# An antibody Fv against a Bacteroidota HEAT repeat domain-containing protein

The starting design is an antibody Fv whose heavy chain (HC) and light chain (LC) sit on a mostly helical patch of a HEAT repeat domain-containing protein from Bacteroidota.

Target sequence: MKQKIYLSLTDNDIKALKAFVETKGSDDLKSLLKLQIEKEDQDSYIRHNAYLALSDMSGFKTEDFNDNSHLTYDLGLRLYHKRALKNYFQKIVNDLKSEKLITVKECENLEKVKDCLELIKSKL

Starting design: VH: QVQLVQSGAEVKKPGASVKVSCKAFGYTFTDYEIHWVRQAPGQGLEWVGWIFPEELLPNYAQKFQGRVTMTRDTSISTAYMELSRLRSDDTAVYYCARQGDGDSDETLAYWGQGTMVTVSS VL: DIQMTQSPSSVSASVGDRVTIACQASQSVGDFLNWYQQRPGKAPQLLIYKATSLHSGVPSRFSGSGSGTDFTLTINSLQPEDFATYYCQQMKGYSSTFGGGTKLEIK

Computed backbone of the complex, before any changes:
Amino acid sequence: MKQKIYLSLTDNDIKALKAFVETKGSDDLKSLLKLQIEKEDQDSYIRHNAYLALSDMSGFKTEDFNDNSHLTYDLGLRLYHKRALKNYFQKIVNDLKSEKLITVKECENLEKVKDCLELIKSKL
Amino acid sequence: QVQLVQSGAEVKKPGASVKVSCKAFGYTFTDYEIHWVRQAPGQGLEWVGWIFPEELLPNYAQKFQGRVTMTRDTSISTAYMELSRLRSDDTAVYYCARQGDGDSDETLAYWGQGTMVTVSS
Amino acid sequence: DIQMTQSPSSVSASVGDRVTIACQASQSVGDFLNWYQQRPGKAPQLLIYKATSLHSGVPSRFSGSGSGTDFTLTINSLQPEDFATYYCQQMKGYSSTFGGGTKLEIK
């Protein structure tokens, strides 16, 4: 008998589920939890390295901005700085074993920090 | 041809404000960044800030935050820099400069003639 | 802010000499590095952008090299009109900054 369960999980819950996946669970449950854990690890990698890239380009520390920060109004990045983000973000995509390309035009159209994260994710 | 023409020299007392104008000719004013750079007598160049006239989008060097205001009037293709609470060490030539074209847009390719601002008691 | 350190602060040279001017950034600026020439009483003029690219109309005796933190302007076979002050400028990040300048004087 299969059951559908919908859960909102904290970071602590995810940590506990990683430990459980290693010891018990059906093959279907292990596969689903592994996929969710791998997605969370990718999202953390993307966030960490995108924030480092924006910090390097802007000169602001990563703790001084957030997902809602505007690249131009808050970080002072201009069109030519946004073009240069292509190389930083392409490295993140390549590190995650994707061959998809980030374009200069896509980078020029970035407005907020969260748009950078979404662009990188879209290439995986 | 691109040309930037600045307002004339100013003599001010400490604590006053000054507003320097920069009138643009020969291009579409709203399409390009305008930067402000100053140079004290016998000293090097110091970046003050920039503005994008289309959206009035200024950023200021940290040193000038709270004392500088950059504005524009697009109907007369003119940028302005206002510096308040003047001190004697604000004595300098103030330049406006427009970014370069195309591949060189991360530069200051076109410069005004400079405006001398003297702050003395 | 990214500090730009230029050296030397002045140099004395003769027409025909080769001169190098160094510029060092306190952190990487990539290739967001420009060079300017300023003659006495005049506004600065753009020489080199993106560390190595000559601006339109700049003589080929000027060249730039470097990336990241260490940059060099080279003037080959100095001409009388080259005696001026030279500035590097980083254009990365929130604030731009200039080097302190290098005054090139006739010997």

Numbering is sequential along each chain. HC E33, D105 and E106 join LC F32 and M91 around target Y80. Salt bridges link HC D105 to target R83 and LC K92 to target D56, while HC E55 and L57 meet target Y73. All structures and binding effects here come from computation rather than measurement.

## HC L56G and L57V

Should this candidate bind worse than the starting design?

Result: No, it should bind better, and both mutations carry forward. HC position 56 has no steady target contact before or after, and HC V57 rests against target Y73 as leucine did. The contacts do not explain the gain or show which mutation supplies it.

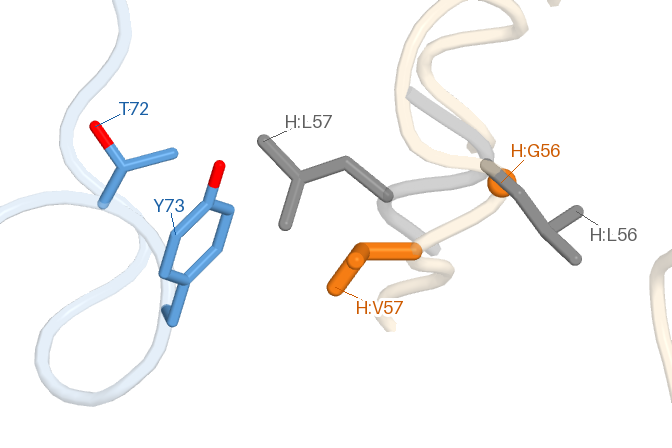
HC L56G and L57V with target T72 and Y73, showing old side chains in gray, new ones in orange and target residues in blue. Dashes in these pictures mark polar contacts in a single prediction; the discussion ignores those that don't recur across predictions.

## HC E33W

Would HC E33W bind less well than the best design so far?

Result: Yes, far less well, by prediction. The glutamate lies against target R78 and Y80 and hydrogen-bonds to the latter. The candidate cannot be placed reliably, perhaps because tryptophan adds bulk while removing that bond's acceptor.

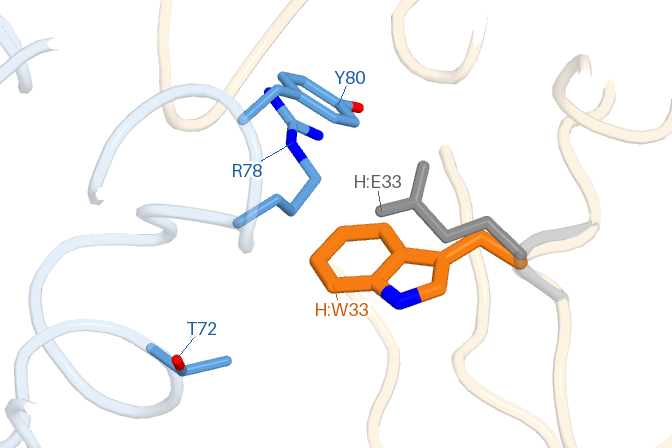
HC E33W overlaid on the earlier pose, with target T72, R78 and Y80.

## LC F32W

Is binding diminished by LC F32W?

Result: Yes, predicted binding is greatly diminished. Tryptophan keeps phenylalanine's contacts with target M57, H81 and A84 but loses Y80. LC K92 and G93 also lose hydrogen bonds to the target backbone at D56 and M57, suggesting that the larger ring disturbs the neighboring loop.

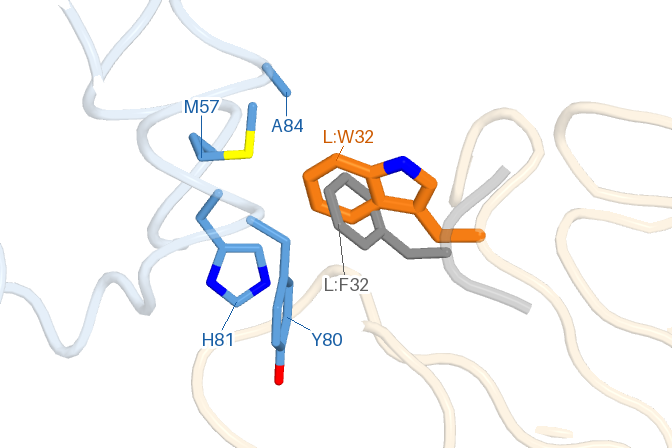
LC F32W with target M57, Y80, H81 and A84.

## HC E33Y and E106M

After HC E33Y and E106M, does binding go down?

Result: Yes, it is predicted to fall sharply. Both glutamates touch target Y80, and without them no dependable pose emerges. Tyrosine may crowd the site, as suspected for HC W33, but the two effects cannot be separated.

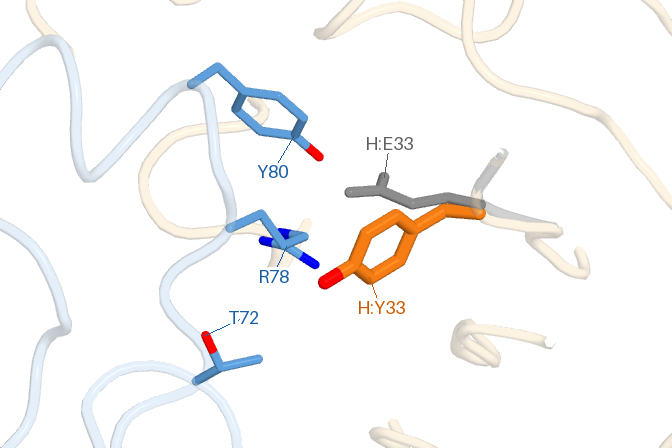
HC E33Y overlaid on the earlier pose, with target T72, R78 and Y80.

## HC D105G and LC M91D

How do HC D105G and LC M91D change binding?

Result: They severely erode predicted binding, leaving the pose uncertain. Both original residues flank target Y80. Glycine cannot form the salt bridge to target R83, and aspartate may bury a charge where methionine offers a nonpolar surface. Either could be responsible.

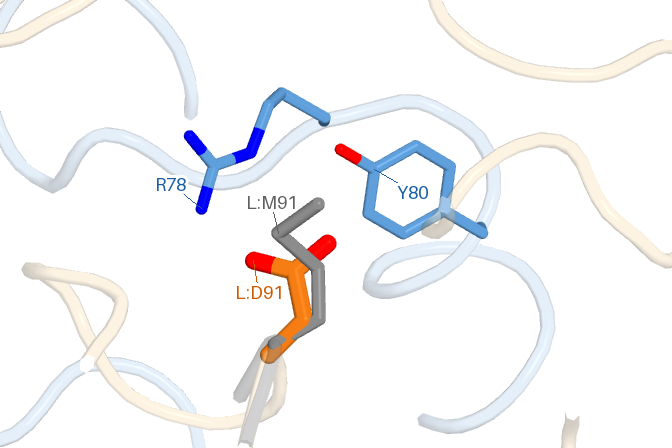
LC M91D overlaid on the earlier pose, with target R78 and Y80.

## HC E33K and W50D

Should HC E33K with W50D bind worse than the best design so far?

Result: Yes, it should bind far worse, and its placement is unresolved. Both original side chains lean on target R78. Lysine might repel that arginine, while aspartate lacks tryptophan's broad packing surface.

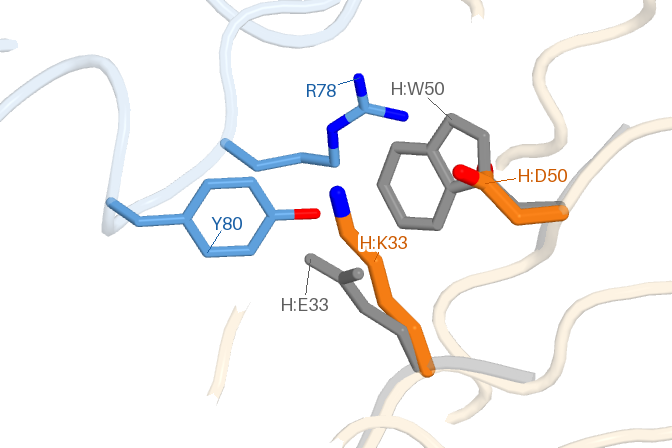
HC E33K and W50D overlaid on the earlier pose, with target R78 and Y80.

## HC P53L

Would the HC P53L candidate bind less well?

Result: No, it is expected to bind about as well. Neither side chain makes lasting contact with the target, which probably explains the tolerance. Proline stays.

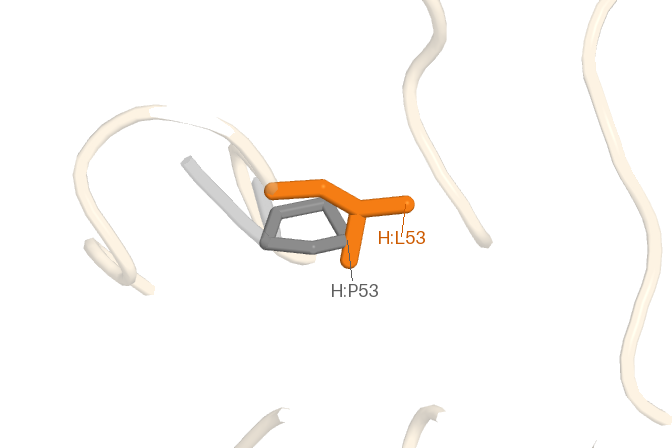
HC P53L, with no target residue near enough to draw.

## HC E55H

Is binding diminished by HC E55H?

Result: No, predicted binding is enhanced, and this becomes the best design so far. Histidine keeps glutamate's packing against target Y73, though not its hydrogen bond in this model. No added contact explains the gain, but shedding a negative charge may help.

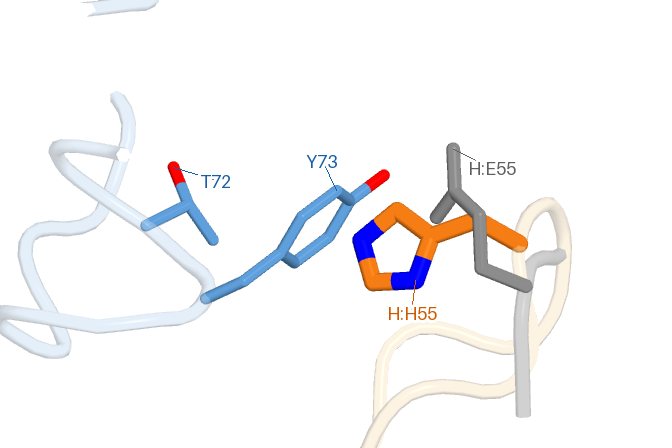
HC E55H with target T72 and Y73.

## HC H35Y

After HC H35Y, does binding go down?

Result: Yes, computed binding drops steeply. Histidine grazes target Y80, whereas tyrosine brushes target R78. Hydrogen bonds appear elsewhere, but HC E33 and D105 lose their hold on target Y80, suggesting that the larger ring disrupts the fit around it.

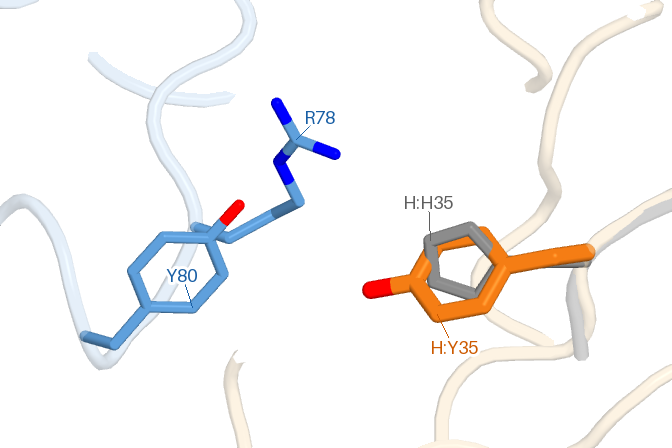
HC H35Y with target R78 and Y80.

## HC F52D and LC G30L

How do HC F52D and LC G30L change binding?

Result: They boost predicted binding, and both carry forward. Neither original residue consistently reaches the target. Now HC D52 lightly touches target Y73, and LC L30 skims target M57 and Y88. These contacts may extend the interface's rim, though neither mutation can be credited alone.

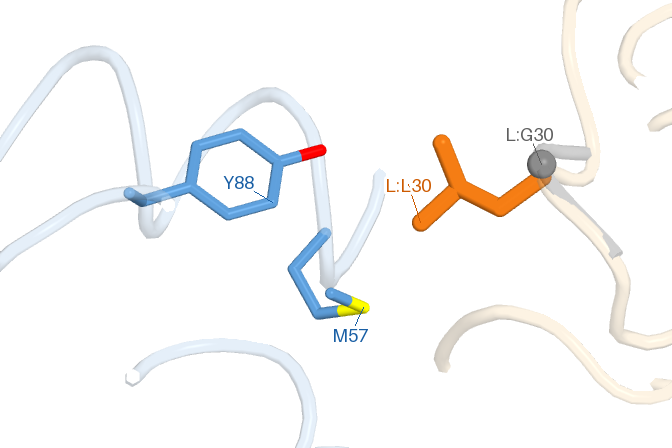
LC G30L with target M57 and Y88.

## LC K92N

Should LC K92N bind worse than the best design so far?

Result: Yes, it should bind far worse. Lysine forms a salt bridge with target D56, hydrogen-bonds to its backbone and lies against target M57. The candidate has no trustworthy pose, plausibly because asparagine lacks both the reach and the charge.

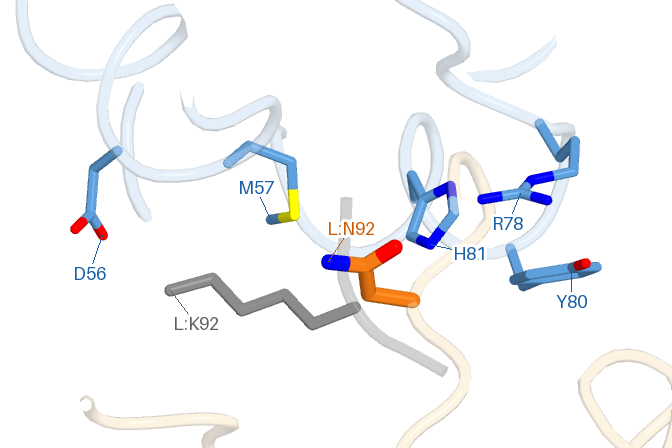
LC K92N overlaid on the earlier pose, with target D56, M57, R78, Y80 and H81.

## HC H55M

Would the HC H55M candidate bind less well?

Result: No, about as well, by prediction, so histidine stays. In the best design so far, histidine both touches target Y73 and hydrogen-bonds to it. Methionine keeps only the packing, so that bond seems dispensable.

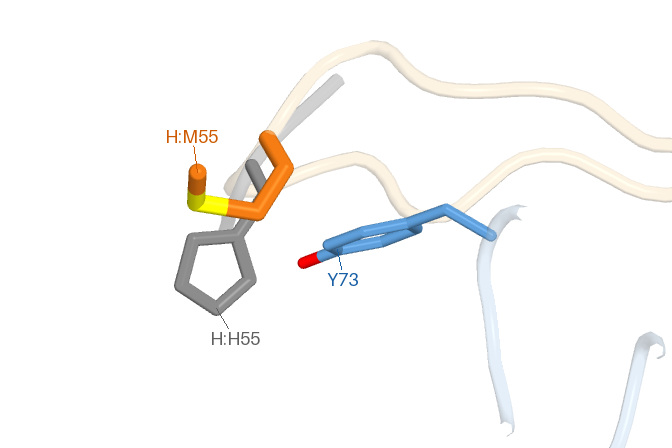
HC H55M with target Y73.

## HC V57Y

Is binding diminished by HC V57Y?

Result: No, modelled binding is about the same, and valine stays. Tyrosine preserves the contact with target Y73 and adds a hydrogen bond to its backbone, which may merely repay the cost of displacing water.

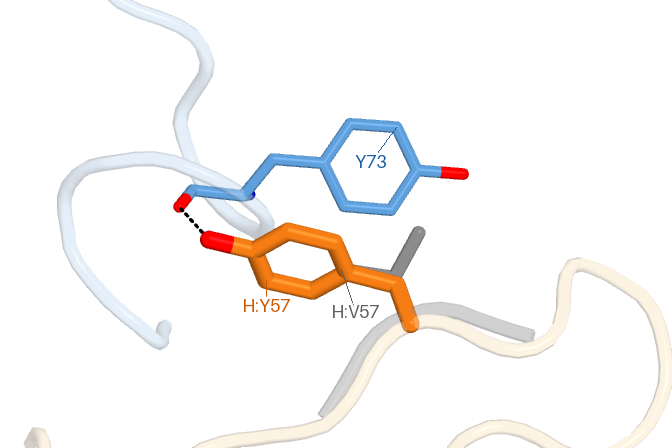
HC V57Y with target Y73.

## LC K92R and G93Y

After LC K92R and G93Y, does binding go down?

Result: Yes, it is predicted to fall a long way, with no reliable pose. LC K92 pairs with target D56, and the LC G93 backbone hydrogen-bonds to target M57, R78 and H81. Arginine keeps the charge but changes its geometry, while tyrosine may block the backbone's close approach. Their effects are not separated.

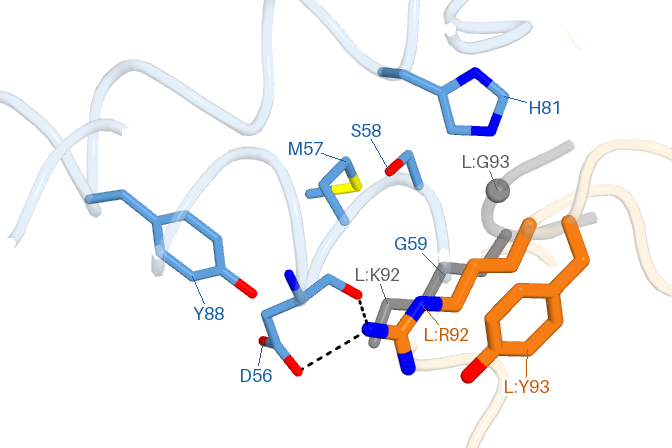
LC K92R and G93Y with target D56, M57, S58, G59, H81 and Y88.

## HC N59R and Q99N

How do HC N59R and Q99N change binding?

Result: They greatly erode predicted binding. HC R59 turns glancing contacts into hydrogen bonds to the backbone of target T72 and Y73, while HC N99 gives up a faint touch on target Y80. Elsewhere, HC W50 loses packing with target T72, LC M91 loses packing with target Y80, and LC G93 loses its bond to target M57. These losses may outweigh the gains.

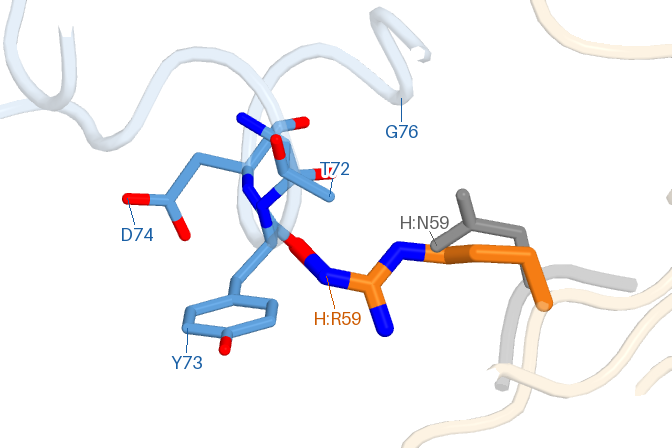
HC N59R with target T72, Y73, D74 and G76.

## HC F52D, E55H, L56G and L57V with LC G30L

The best design overall carries these five mutations. It is predicted to bind far better than the start, with a confidently modelled interface.

Final design: VH: QVQLVQSGAEVKKPGASVKVSCKAFGYTFTDYEIHWVRQAPGQGLEWVGWIDPEHGVPNYAQKFQGRVTMTRDTSISTAYMELSRLRSDDTAVYYCARQGDGDSDETLAYWGQGTMVTVSS VL: DIQMTQSPSSVSASVGDRVTIACQASQSVLDFLNWYQQRPGKAPQLLIYKATSLHSGVPSRFSGSGSGTDFTLTINSLQPEDFATYYCQQMKGYSSTFGGGTKLEIK

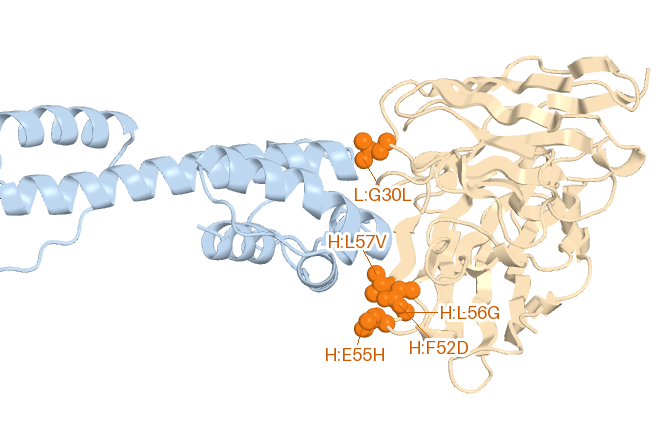
The final complex, with the target pale blue, the binder pale orange and side chains that differ from the start as orange spheres.

## What does this target want from a binder?

The predictions favor a snug fit around target Y80, built from acidic HC E33, D105 and E106 and nonpolar LC F32 and M91, with aromatic HC W50 against target R78. They also favor a long, positive LC K92 for target D56 and a tiny LC G93 for backbone hydrogen bonds. Evidence is clearest for HC E33, LC F32 and LC K92, each mutated alone.

The edge near target Y73 is more forgiving. HC 55 appears to prefer histidine or methionine to glutamate, and HC 57 accepts valine or tyrosine. HC G56, HC D52 and LC L30 are favored only as members of their tested pairs.

The predictions argue against larger rings at HC 33, HC 35 or LC 32, against a short, neutral residue at LC 92, and against trading central packing for peripheral hydrogen bonds.